# Mutating a helical minibinder against a glyoxalase-family protein

The target is a glyoxalase/bleomycin resistance protein/dioxygenase: MPPHEKLNYVEFPCKDLAATKSFFQDAFGWTFVDYGPQYSAFADEGLDGGFFQSDQAATTATGSALLVFYSQKLEETQKKVESAGGTIIKPIFSFPGGRRFQFTEPSGNEFAVWSDQ

The starting design is a 71-residue minibinder: NNKGHSEKELEEGLKAYERKIQQARFAISRLKEYLAAAGTGEKAEALKQNIKDLKQMMKDETIDYEDEYVN

Modelled complex:
Amino acid sequence: MPPHEKLNYVEFPCKDLAATKSFFQDAFGWTFVDYGPQYSAFADEGLDGGFFQSDQAATTATGSALLVFYSQKLEETQKKVESAGGTIIKPIFSFPGGRRFQFTEPSGNEFAVWSDQ
Amino acid sequence: NNKGHSEKELEEGLKAYERKIQQARFAISRLKEYLAAAGTGEKAEALKQNIKDLKQMMKDETIDYEDEYVN
């Protein structure tokens, strides 16, 4: 039974399901289950979620929530993101308590990764 | 258990089944929104067929789950 009244599932628009799946597989080792040609789901990555076929993208400029990964090895994670086809849109910067970078995946959805290391 | 499954295997089988059903229901919900926006035409008919296929997949998953873990 899912935890009562906790965040449980996230959904993203996705311009190119195949490219987005390959990005998350290559960068972060995610696996996907397809639910028809317009929806792909992932699980056990902090939340369960899905990507649905759309011509939109989720970005901070358009007012969408920013999902933030944690990494113990921020530079290594940035390299994996770039190598998998992500675009770094905000290079590593510091804030009290940590560091962070922001990227878009091949469909243009925006994410961040932070570290306290 | 119906086929010699441990209590842990029964629990894991149920969780996996429920997850697949939940994911399919989220997918159907999103496709229904697109269908409402598309109205009629070739795009709308493809969306209707995709929803139908997902509902059939859910039925097939339920049958497979019941055959393996219940019946």

The site lies mostly on the target's strands, where aromatic Y9, Y35, Y39 and F52 mix with acidic E11 and D48. Loops add N8, P37, Q38, A43 and D44. The binder lays its first helix across this surface, while its second helix meets target Y35, P37 and Q38.

All structures and outcomes here are computed predictions, not measurements. Each mutant is compared with the baseline, the best design so far.

## A27Y

Consider A27Y, which enlarges a first-helix alanine resting against target Y39. Relative to the baseline, predicted affinity is lowered, so alanine stays. The tyrosine touches target Y35, Q38 and Y39, but binder L31 loses its contact with Q38. The ring probably crowds a closely fitting part of the interface.

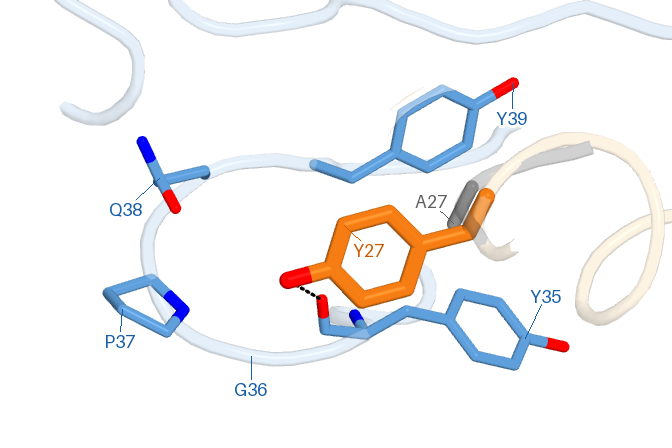
A27Y, with the old side chain in gray, the new one in orange, and target residues including Y35, Q38 and Y39 in blue. These views use one predicted model apiece and draw its polar contacts as dashes; the text follows the consensus of the predictions, so the two can differ.

## Q23Y

Binder Q23, on the first helix, hydrogen-bonds to target Y35 and lies against Y35 and A41. Judged against the baseline, the Q23Y mutant's modelled hold is neither firmer nor looser, and glutamine remains. The tyrosine contacts target Y9, Y35 and D48, and its hydrogen bond goes to D48, so gains and losses may cancel.

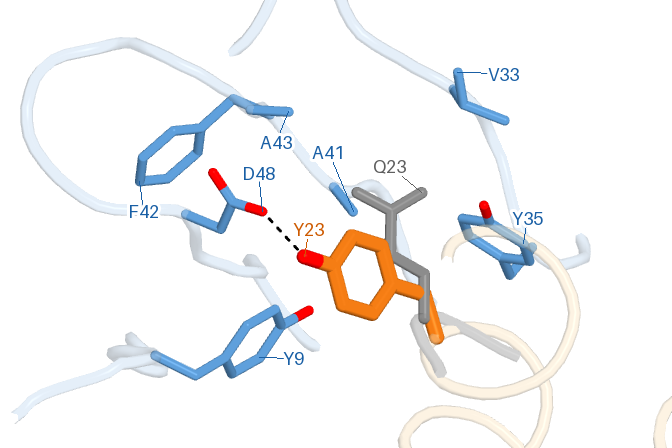
Q23Y among target Y9, Y35, A41 and D48.

## K20Q

K20Q removes the charge from a first-helix lysine that only grazes target Y35. Checked in silico, it looks like a wash and is set aside. The glutamine settles against Y35, and binder Y34 gains contact with target Q53, but these additions apparently count for little.

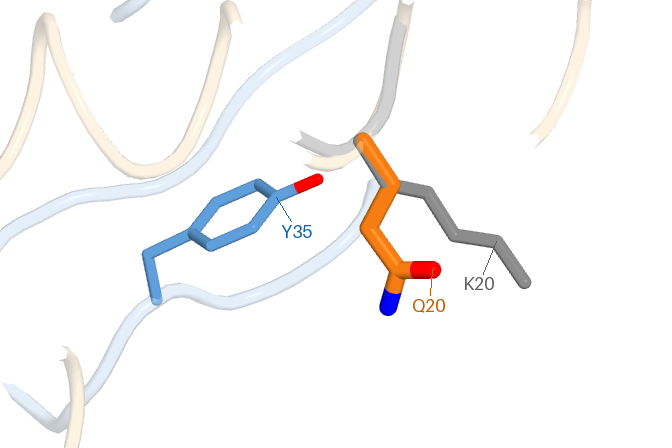
K20Q beside target Y35.

## F26V

Consider F26V, which shrinks a first-helix residue leaning on target Y9. Predicted affinity is neither raised nor lowered, and the baseline keeps phenylalanine. Valine still reaches Y9 and also touches target E11 and Y39, suggesting that a smaller nonpolar group can stand in for the ring.

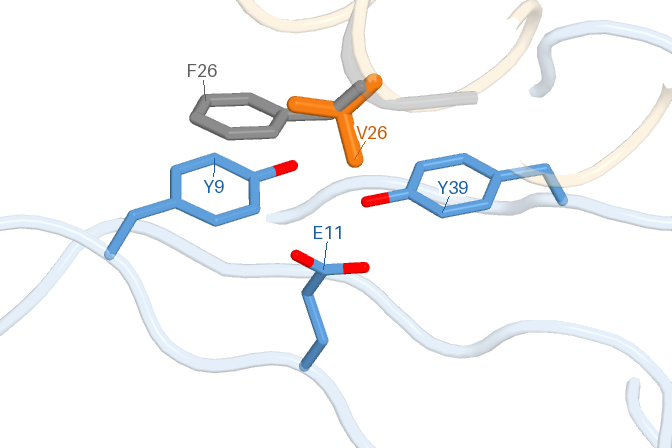
F26V with target Y9, E11 and Y39.

## A24M

Binder A24 sits on the first helix against target Y35. The A24M mutant's computed hold is about as firm as the baseline's, so it is not adopted. Methionine meets the same tyrosine, and its extra length finds no further partner.

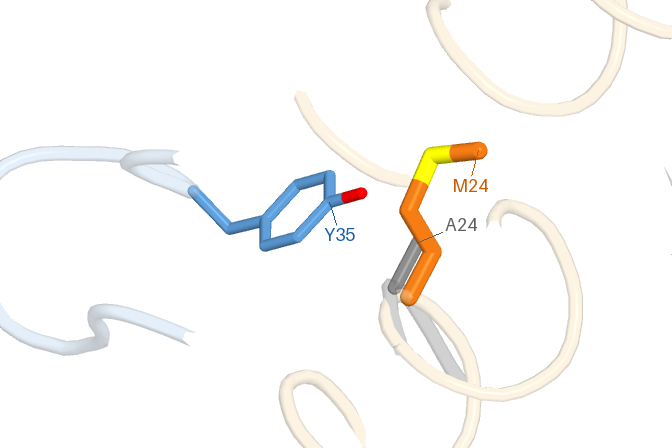
A24M next to target Y35.

## A27L

A27L puts a branched side chain in place of the alanine touching target Y39. Checked in silico, it looks like a major downgrade and is dropped. The binder can no longer be placed reliably on the target, leaving no contacts to interpret. Together with A27Y, this suggests there is little room here.

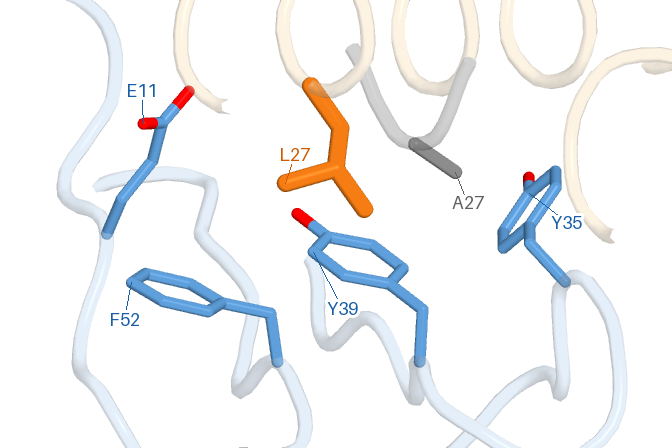
A27L with target E11, Y35, Y39 and F52.

## R30H

Consider R30H, at a first-helix arginine that forms a salt bridge with target E11 and rests on F52. Predicted affinity is raised, and this mutant becomes the baseline. Histidine hydrogen-bonds to E11 and fits against target E11, Y39 and F52. Binder Q23 also gains contact with target Y9 and a hydrogen bond to the F42 backbone. A compact polar ring may satisfy the acid while fitting among the aromatics better than a long, flexible chain.

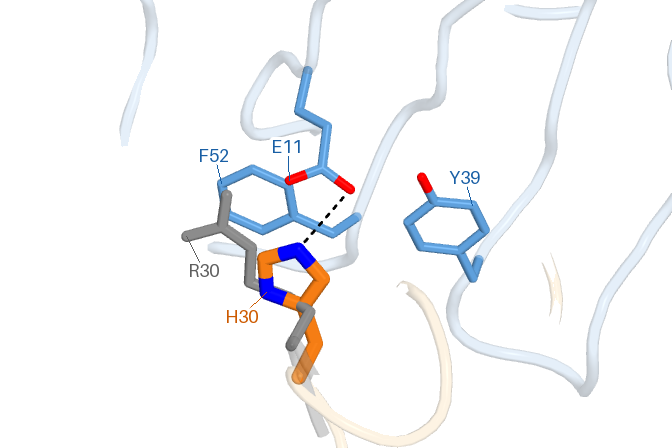
R30H with target E11, Y39 and F52.

## H30F

H30F swaps the histidine bonded to target E11 for a nonpolar ring. Judged against the baseline, the mutant's predicted hold is far looser, so histidine stays. Phenylalanine touches target Y39 and F52 but cannot hydrogen-bond to E11. Binder Q23 loses its recent gains, and binder N50 leaves target P37. Aromatic packing alone seems insufficient.

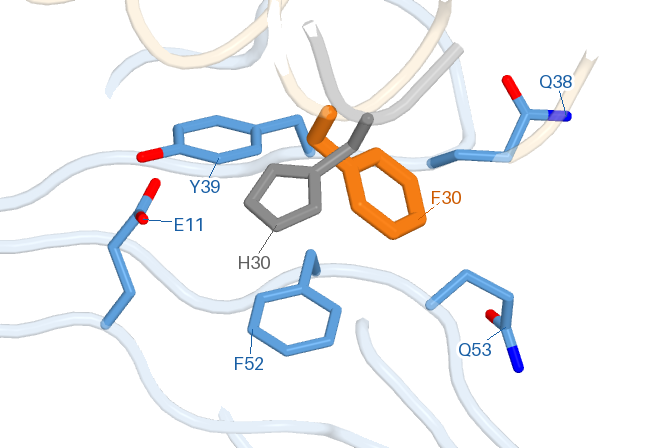
H30F among target E11, Y39, F52 and Q53.

## F26D

F26D replaces the phenylalanine on target Y9 with an acid. In silico, it looks like a downgrade and is discarded. Aspartate touches target Y39, loses Y9 and sits near E11, while binder H30 no longer nestles against E11. Since valine is tolerated, charge repulsion and lost nonpolar contact are likelier causes than size.

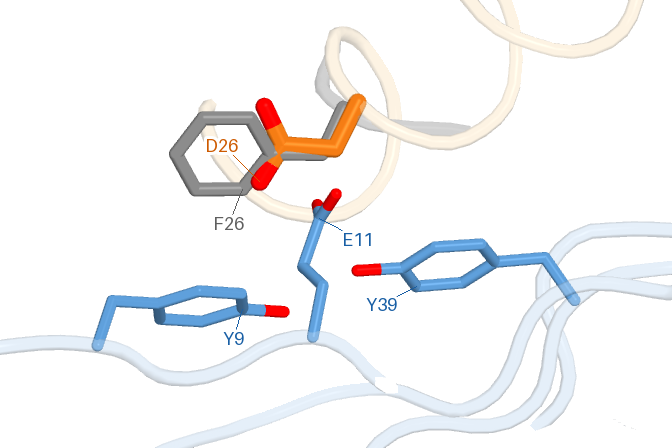
F26D near target Y9, E11 and Y39.

## Y34S

Consider Y34S, which trims a first-helix tyrosine that touches target Q38 and hydrogen-bonds to the Q53 backbone. Expected affinity is essentially unchanged, and tyrosine is retained. Serine makes no lasting contact with the target, implying that the tyrosine's interactions bring little net benefit.

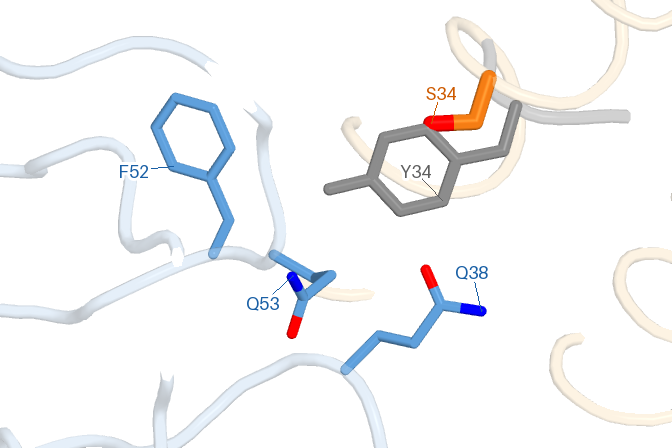
Y34S with target Q38, F52 and Q53.

## H30N

Binder H30 engages target E11, Y39 and F52, and H30N replaces its ring with a small amide. The modelled hold is far looser than the baseline's, so the mutation is rejected. Asparagine keeps both aromatic contacts but loses E11. Although it can donate hydrogen bonds, it probably lacks the reach or orientation needed here.

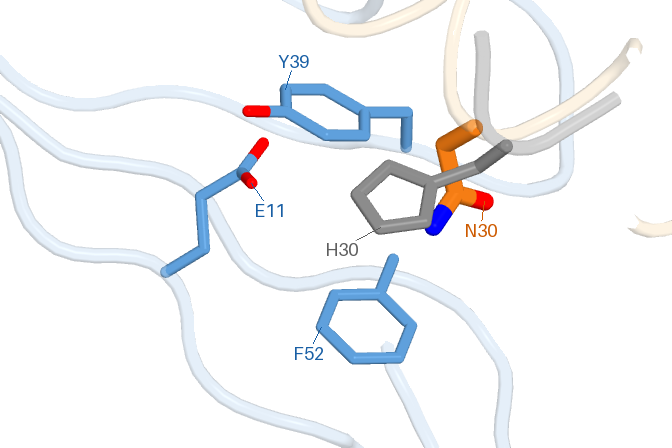
H30N beside target E11, Y39 and F52.

## L47Y

L47Y changes a second-helix leucine that only brushes target Q38. Checked in silico, it looks like an upgrade and joins R30H in the baseline. The tyrosine is just as marginal to Q38, and binder L31 draws away from that residue. The contacts do not explain the gain.

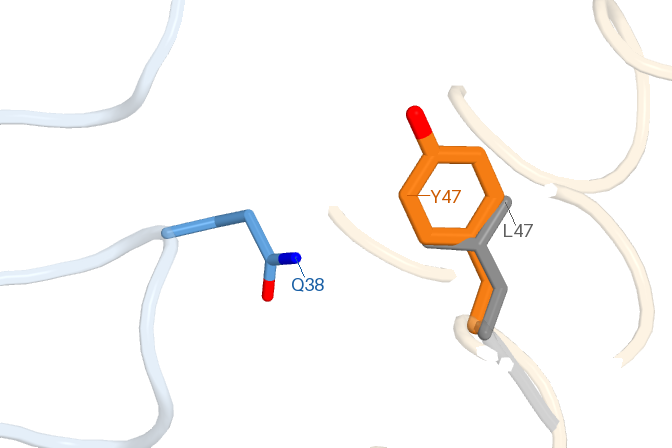
L47Y near target Q38.

## L31Y

Consider L31Y, at the first-helix leucine that now scarcely reaches target Q38. Predicted affinity is raised, and the mutation is carried forward. The tyrosine lies against target G36 and Q38 and hydrogen-bonds to the backbones of Y35 and Q38, plausibly anchoring the helix to this turn.

Elsewhere, binder K15 gains a salt bridge to target D44, binder R19 presses against target D48, and binder Q22 hydrogen-bonds to target N8. Binder N50 gives up its bond to target Q38.

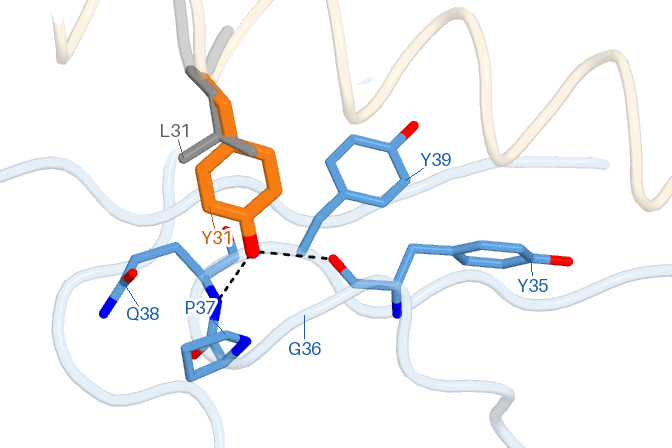
L31Y alongside target Y35, G36, P37, Q38 and Y39.

## H30R

H30R returns arginine to the position where histidine meets target E11, Y39 and F52. Judged against the baseline, the computed hold is looser, and histidine remains. Arginine forms a salt bridge with E11 and touches both aromatics, but lacks histidine's snug packing against the acid. Binder K15 also loses its bridge to target D44. Fit seems to matter more here than a full positive charge.

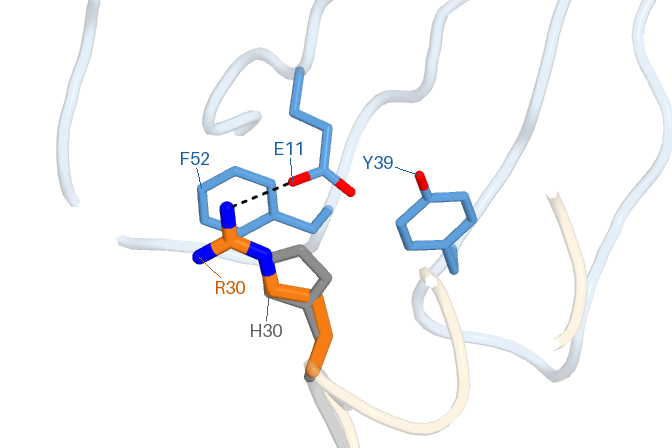
H30R with target E11, Y39 and F52.

## Y31G

Y31G removes the side chain bonded to the backbones of target Y35 and Q38. In silico, this looks like a downgrade, so tyrosine stays. Glycine has no stable target contact, and although binder Y47 now meets target Q38, binder K15 and A27 lose target D44 and Y35, respectively. The missing anchor is the likely cause, perhaps compounded by glycine's low helix propensity.

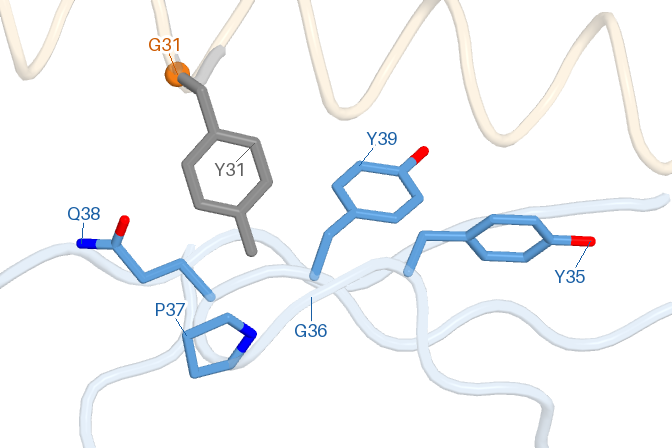
Y31G beside target Y35, G36 and Q38.

## Q23Y with H30, Y31 and Y47

Consider Q23Y on the current baseline, where the glutamine touches target Y9, Y35 and A41 and hydrogen-bonds to both Y35 and the F42 backbone. Predicted affinity is sharply lowered, and glutamine is kept. Tyrosine trades both bonds for one to target D48, while binder Q22 loses target N8 and Y9. New contacts around target Q38 and Y39 do not compensate.

The same mutation is neutral in the starting design, where the F42 bond is absent. It probably costs more now because glutamine has more to lose.

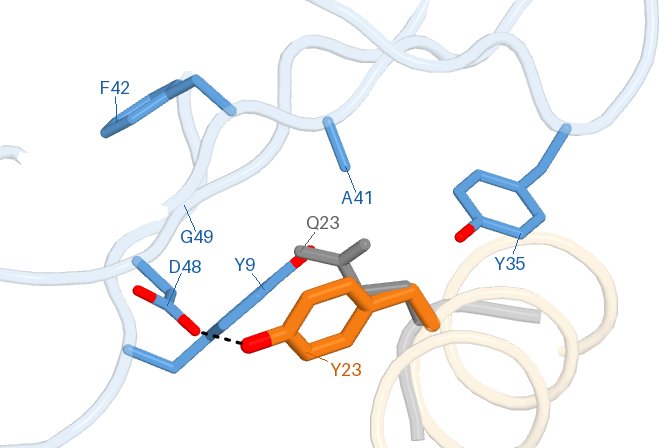
Q23Y among target Y9, Y35, A41, F42 and D48.

## Q23R

Q23R puts a longer, charged side chain in place of the glutamine linking target Y35 and F42. Its predicted hold is looser than the baseline's, and it is not adopted. Arginine preserves the Y35 bond and the contact with target A41, but loses Y9 and the F42 backbone. Binder K15 again parts from target D44. Glutamine's amide appears better shaped to serve both hydrogen-bond partners.

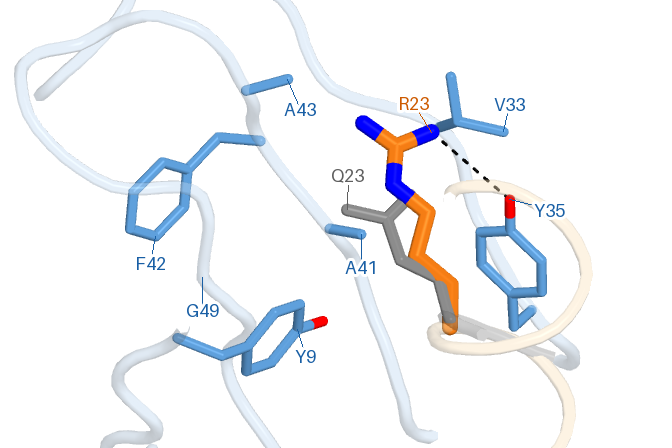
Q23R with target Y9, Y35, A41 and F42.

## The design with R30H, L31Y and L47Y

The best design carries these three mutations and is predicted to bind far better than the start, with a confidently modelled interface.

Its sequence is: NNKGHSEKELEEGLKAYERKIQQARFAISHYKEYLAAAGTGEKAEAYKQNIKDLKQMMKDETIDYEDEYVN

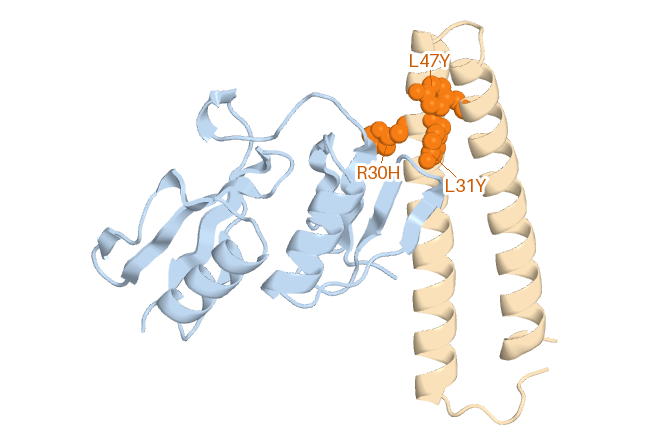
The whole final complex, with the target in pale blue, the binder in pale orange, and the side chains from R30H, L31Y and L47Y as orange spheres.

## What this target wants from a binder

The predictions favor an interface carried by first-helix positions 23, 27, 30 and 31. They prefer glutamine at 23 to link target Y35 with the F42 backbone, and a small alanine at 27 against target Y35 and Y39. Histidine at 30 bonds to target E11 amid aromatic neighbors, and tyrosine at 31 reaches the backbone of target Y35 and Q38.

Around this core, binder K15 and R19 pair with the target's acidic D44 and D48 patch, and binder L54 and M57 cover target Y35, though none of these binder residues is varied. Tyrosine is favored at binder position 47 for unclear reasons, while positions 20, 24 and 34 tolerate the changes tried. Position 26 accepts either phenylalanine or valine.

The predictions disfavor bulk at 27, an acid at 26 near target E11, glycine at 31, tyrosine or arginine at 23 once glutamine makes both its bonds, and replacements at 30 that abandon target E11.